Scientist: The target is protein FAM136A from commelinids: MDPSGAMEERVVTERIRRKLEEVNAAAQQQLAGVQDHVNFTMQQAYFKCAYECFDRRRNQEGINNCVENCSVPVLTANNLVENEMARFQERLNRSLMVCQDKFEAAKLQKMKTDATQELESCVNRSIDDSIRVLPHVVEQIKSSLKMN

The starting minibinder is: SIMARLMKPAKEALARKGKAAKARQKAANKEVLSGKGGPKAAKNKLKELEEASALKQFSKFLKMILIMIELIIFGWDETDEEKEEKARERFAKV

Backbone model:
Amino acid sequence: MDPSGAMEERVVTERIRRKLEEVNAAAQQQLAGVQDHVNFTMQQAYFKCAYECFDRRRNQEGINNCVENCSVPVLTANNLVENEMARFQERLNRSLMVCQDKFEAAKLQKMKTDATQELESCVNRSIDDSIRVLPHVVEQIKSSLKMN
Amino acid sequence: SIMARLMKPAKEALARKGKAAKARQKAANKEVLSGKGGPKAAKNKLKELEEASALKQFSKFLKMILIMIELIIFGWDETDEEKEEKARERFAKV
Repeated sequence: MDPSGAMEERVVTERIRRKLEEVNAAAQQQLAGVQDHVNFTMQQAYFKCAYECFDRRRNQEGINNCVENCSVPVLTANNLVENEMARFQERLNRSLMVCQDKFEAAKLQKMKTDATQELESCVNRSIDDSIRVLPHVVEQIKSSLKMN
Repeated sequence: SIMARLMKPAKEALARKGKAAKARQKAANKEVLSGKGGPKAAKNKLKELEEASALKQFSKFLKMILIMIELIIFGWDETDEEKEEKARERFAKV
């Protein structure tokens, strides 16, 4: 293995690592408000609802059923966020599978350094597109949770 | 492609972990309501919420993506089977 080629590949993977950290940080930053809303505001409402379920006119089974119903909004919100993020992840994954297919085709025709650079360019475009789409996914989540 | 062959089972494993985390969250909520846990039950509920977090699952997904890209680049001369074996070992640690 050519030592300069191995060093170049490490530089490429390090640049991609930093790009992936960028999309992760963007997701954490942009979804922080959503996570706070679910974990604080909706949980507070859940416990208020559950508190009122404790009524001397109810037996224990009635209390348990009442409290279980109080959890539906929080569980629904968590499912909604997870489903939208899963769709976002699937879209990115499919875009990267296209990049891999192009890389495998390039291996038949090109030198390793050329094929690797094309792979990095394709991966960077896929990640940049995901970063660009992310605010729209977040706004849809906020709208569905009626946070606007 | 090797990414398609490896990422499909990995995504299914993430989905199973997410479903299991939701079930554990439900069970933890019932435990708190039964009155058995006090501070320990509250700590367990917070841990289950964190593990079920969409952001935590997204971070794990990105780590698996990086592993796949590294194996594609550094495995230029390796067979798909060799890359798959290395991927499975590294995915287990994510």

Every structure and binding effect here is computed rather than measured.

After the binder mutations K45→V and I72→H, how well does it bind?

Colleague: Probably about as well as before. On binder helix 3, H72 keeps isoleucine's packing against target Q100 and F103 and adds a hydrogen bond to Q100. On helix 2, K45 only grazes target Q43 and F47, and valine just Q43. The starting design remains the parent.

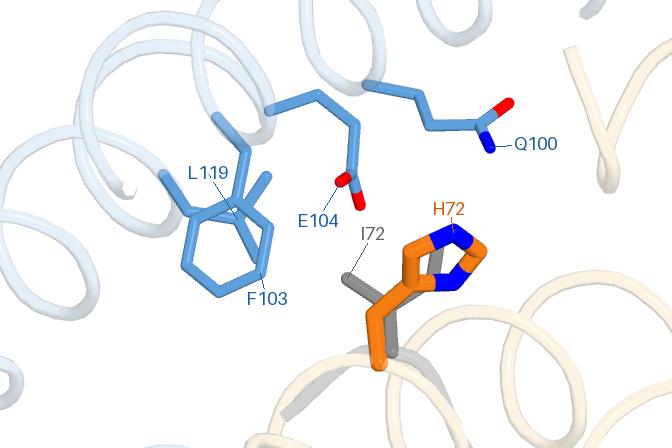
I72→H beside target Q100 and F103, with the old side chain gray, the new one orange and target residues blue. Each close-up shows one of several predicted models, with close polar atoms joined by dashes; some don't hold up in repeat predictions, and the text doesn't count them.

Scientist: True or false: the L62→Y, I73→W mutant would outperform the parent.

Colleague: False, it is predicted to do far worse. On helix 3, position 62 trades target V23 for L20 while keeping N24. I73 rests against target E9, T116 and L119, but tryptophan keeps only L119. The rings may be too bulky here, and either could be responsible.

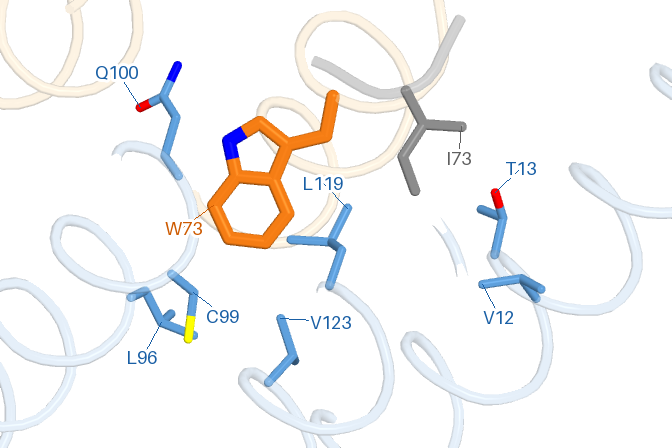
I73→W among target V12, T13, L119 and V123.

Scientist: Would a mutant with I73→M and W76→Y lose grip?

Colleague: Yes, its predicted grip loosens. M73 keeps target T116 and L119 but exchanges E9 for V12 and E120. In the loop, Y76 retains target F103, K107 and K112, losing tryptophan's contact with A115 and its backbone hydrogen bond to K107. Those losses, or methionine's flexibility, may explain the drop.

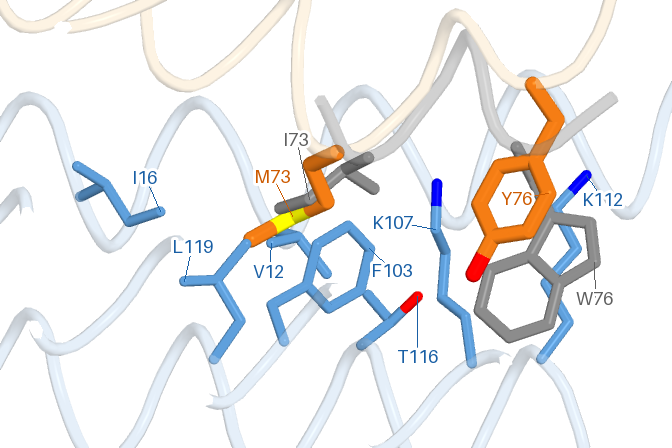
I73→M and W76→Y with target F103, K107, K112, T116 and L119.

Scientist: After L49→E and E70→D, how well does it bind?

Colleague: Probably much as before. L49, on helix 2, only brushes target Q43, and glutamate makes no lasting contact. On helix 3, E70 lies against target T13, which the shorter aspartate scarcely reaches. Neither contact seems to contribute much, and the parent stays.

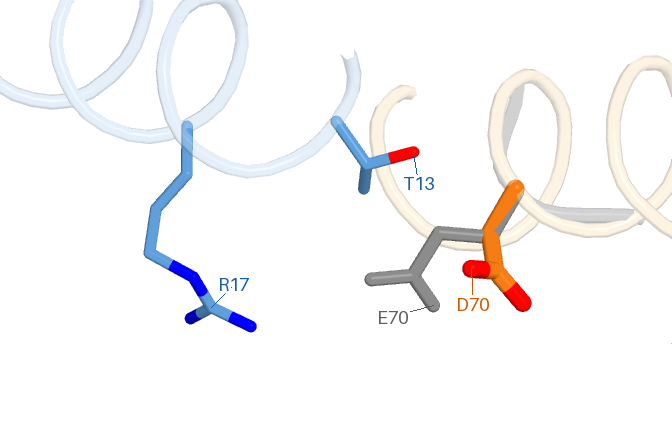
E70→D near target T13 and R17.

Scientist: True or false: K11→G with Q57→S would beat the parent.

Colleague: False, the two are predicted to tie. Glycine removes helix 1's salt bridge to target E90, so that pairing looks dispensable. Position 57, on helix 3, hardly meets target Q89 with either side chain. Neither mutation is kept.

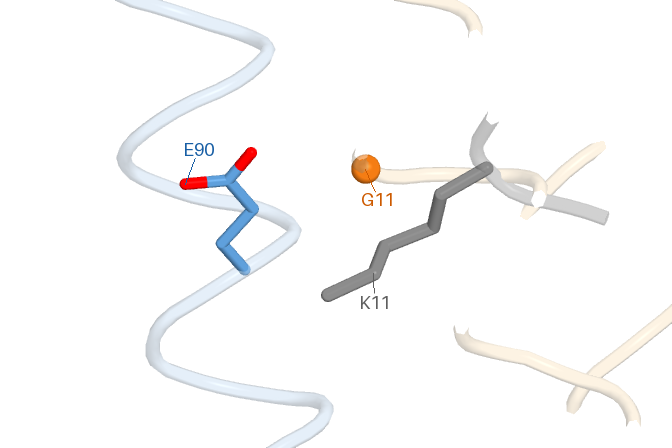
K11→G near target E90, with the old binder laid onto the new pose.

Scientist: Would S59→E with W76→D loosen its grip?

Colleague: No, its predicted grip tightens, and this becomes the parent. D76 gives up most of tryptophan's packing but forms salt bridges with target K107 and K112. Binder I73 gains a backbone hydrogen bond to target K112, and binder K83 no longer sits near the like-charged target K107. Position 59, on helix 3, skims target N24 either way. Charge pairing seems the likelier cause, though neither mutation appears alone.

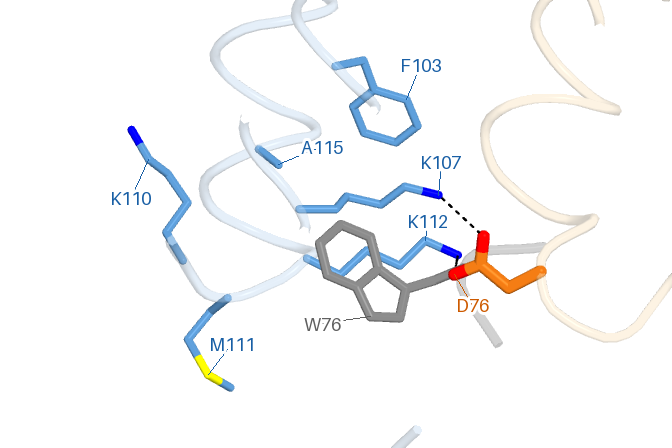
W76→D with target F103, K107, K112 and A115.

Scientist: How well does it bind after E59→L and F74→Q?

Colleague: Probably far less well. F74, on helix 3, lies against target E9, R10 and T13, whereas Q74 makes only a backbone hydrogen bond to target K112. L59 still just grazes target N24. Binder K22 also loses its salt bridge to target E82, so the cause may extend beyond the missing ring.

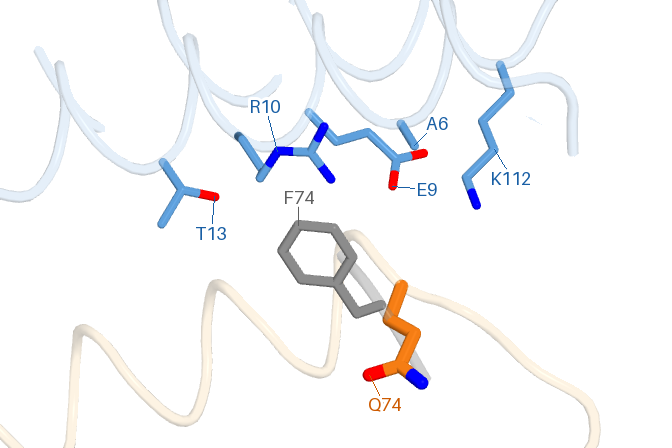
F74→Q with target E9, R10, T13 and K112.

Scientist: True or false: the M3→T, D76→Y mutant would outperform the parent.

Colleague: False, it is expected to underperform. M3, on helix 1, covers target L96, M97 and Q100; the smaller threonine keeps M97 and hydrogen-bonds to D101. Y76 recovers packing against target F103 but forfeits both salt bridges. Either loss could matter.

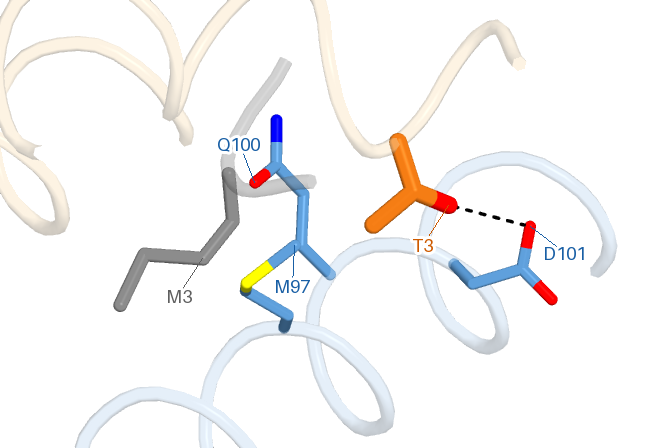
M3→T near target M97, Q100 and D101, with the old binder laid onto the new pose.

Scientist: With S1→L and E70→S, would it lose grip?

Colleague: Yes, its modelled grip loosens greatly. At the binder's N-terminus, S1 hydrogen-bonds to target Q100, while leucine finds no stable partner. Position 70 swaps packing against target T13 for a hydrogen bond to E9. Helix 1 also loses its salt bridges to target E82 and E90, suggesting a wider shift.

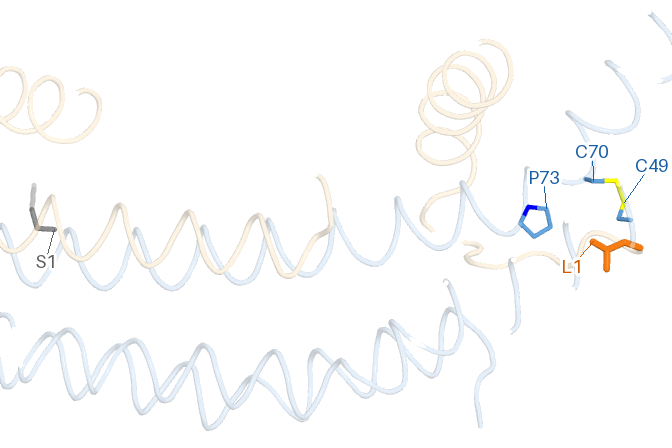
S1→L with target C49, C70 and P73, with the old binder laid onto the new pose.

Scientist: After L55→P and E59→F, how well does it bind?

Colleague: Probably much less well. L55, on helix 3, nestles against target A27, Q28, L31 and Q35. Proline packs against only the last two, with a backbone hydrogen bond to Q28, and may distort the helix. F59 makes fuller contact with target N24, but its own effect is unclear.

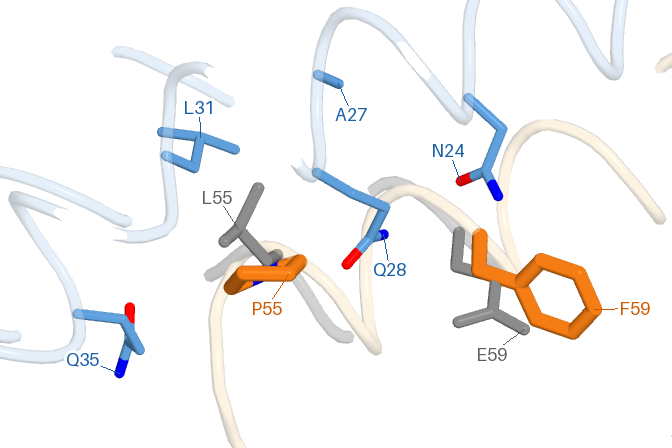
L55→P and E59→F with target N24, A27, Q28, L31 and Q35.

Scientist: True or false: E59→L with I73→R would beat the parent.

Colleague: False, predicted binding is far weaker. R73 keeps target T116 and L119 and forms a salt bridge with E8, but loses E9 and the backbone bond to K112. A charge may sit poorly beside target L119. Yet although L59 hardly touches target N24, each mutant with a hydrophobic residue at 59 fares far worse, so arginine may not be solely to blame.

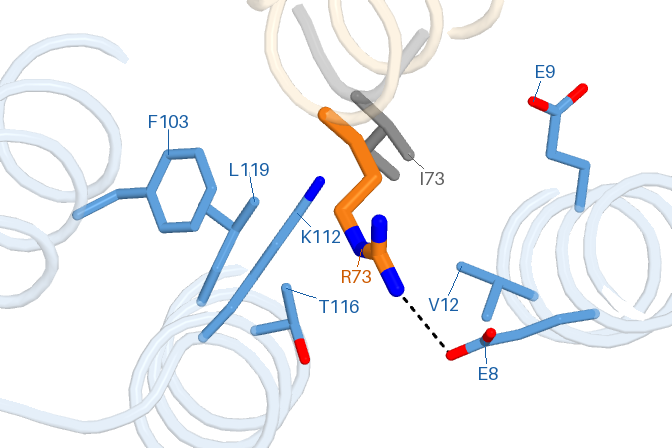
I73→R with target E8, E9, K112, T116 and L119.

Scientist: Would the S1→M, N29→I mutant lose grip?

Colleague: Yes, its grip is expected to loosen. M1 replaces serine's hydrogen bond with packing against target Q100 and D101. On helix 1, N29 rests on target Y46, which isoleucine only brushes. Small polar residues may suit one or both sites better.

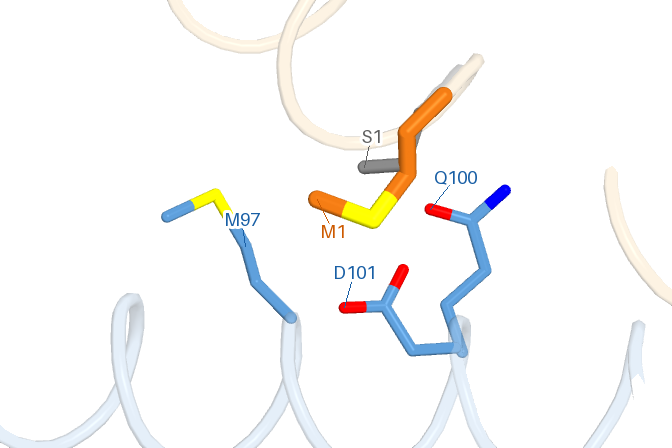
S1→M beside target M97, Q100 and D101.

Scientist: How well does it bind after M3→W and K45→Y?

Colleague: Probably better, and both mutations join the parent. W3 keeps methionine's packing against target L96, M97 and Q100 and hydrogen-bonds to N93, although binder positions 1 and 3 lose their hydrogen bonds to target Q100. Y45 retains the parent's hydrogen bond to target Q43 and contact with F47, and now rests against Q43 too. Both rings offer a broad surface with a polar group, and either may supply the gain.

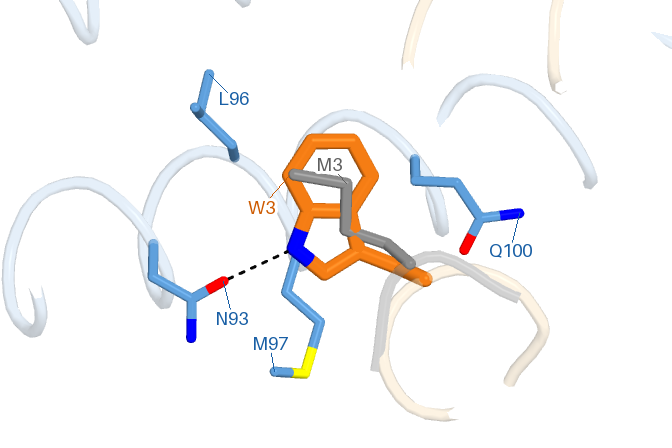
M3→W with target N93, L96, M97 and Q100.

Scientist: True or false: F61→W with F74→N would outperform the parent.

Colleague: False, a tie is predicted, so the parent stays. On helix 3, W61 extends phenylalanine's contact with target Q89 to L92 and N93. N74 loses target R10 and T13 and barely reaches E9. A gain may offset a loss, or neither mutation may matter much.

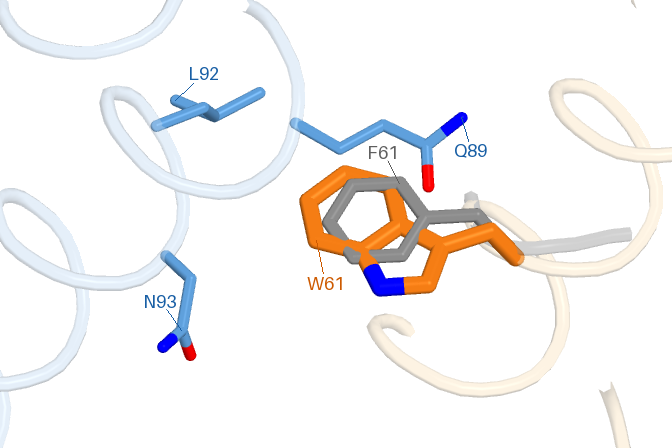
F61→W with target Q89, L92 and N93.

Scientist: Would it lose grip with I2→T and Y45→E?

Colleague: Yes, its predicted grip loosens sharply. I2, on helix 1, leans on target Q100, which threonine merely skims. E45 loses tyrosine's hydrogen bond to target Q43 and its packing against Q43 and F47. Since the earlier V45 mutant ties despite little contact, lost packing there may not be the whole explanation.

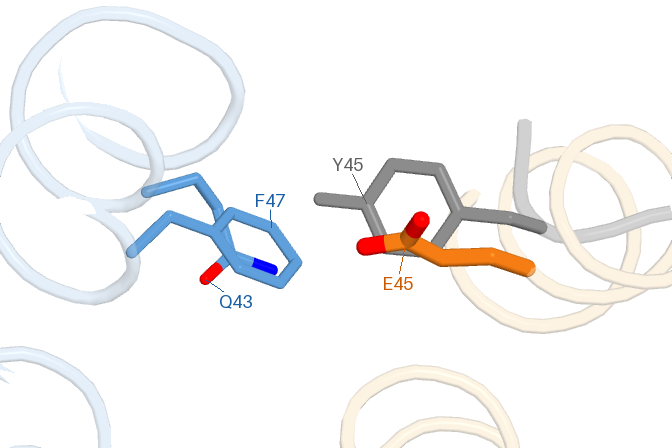
Y45→E beside target Q43 and F47.

Scientist: Which design is best overall?

Colleague: The one carrying M3→W, K45→Y, S59→E and W76→D. It has a confidently modelled interface and is predicted to bind far better than the start: SIWARLMKPAKEALARKGKAAKARQKAANKEVLSGKGGPKAAKNYLKELEEASALKQFEKFLKMILIMIELIIFGDDETDEEKEEKARERFAKV

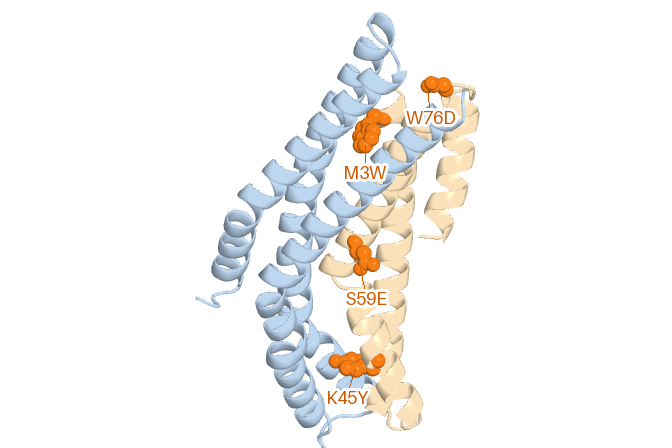
The final complex, with the target pale blue, the binder pale orange and side chains that differ from the start as orange spheres.

Scientist: What does this target want from a binder?

Colleague: Because the mutations come in pairs, each single-position preference is an inference. The predictions favor a hydrophobic face on binder helix 3, made of L55, F58, L62, I65, L66, I69 and I73, though several of these are supported by contacts alone. Around it, they favor an acid at 76 facing target K107 and K112, and hydrogen-bonding aromatics at 3, beside target N93 and L96, and at 45, beside target Q43 and F47. They lean against proline at 55, bulky replacements at 62 and 73, hydrophobic residues at 1 and 59, and an acid at 45.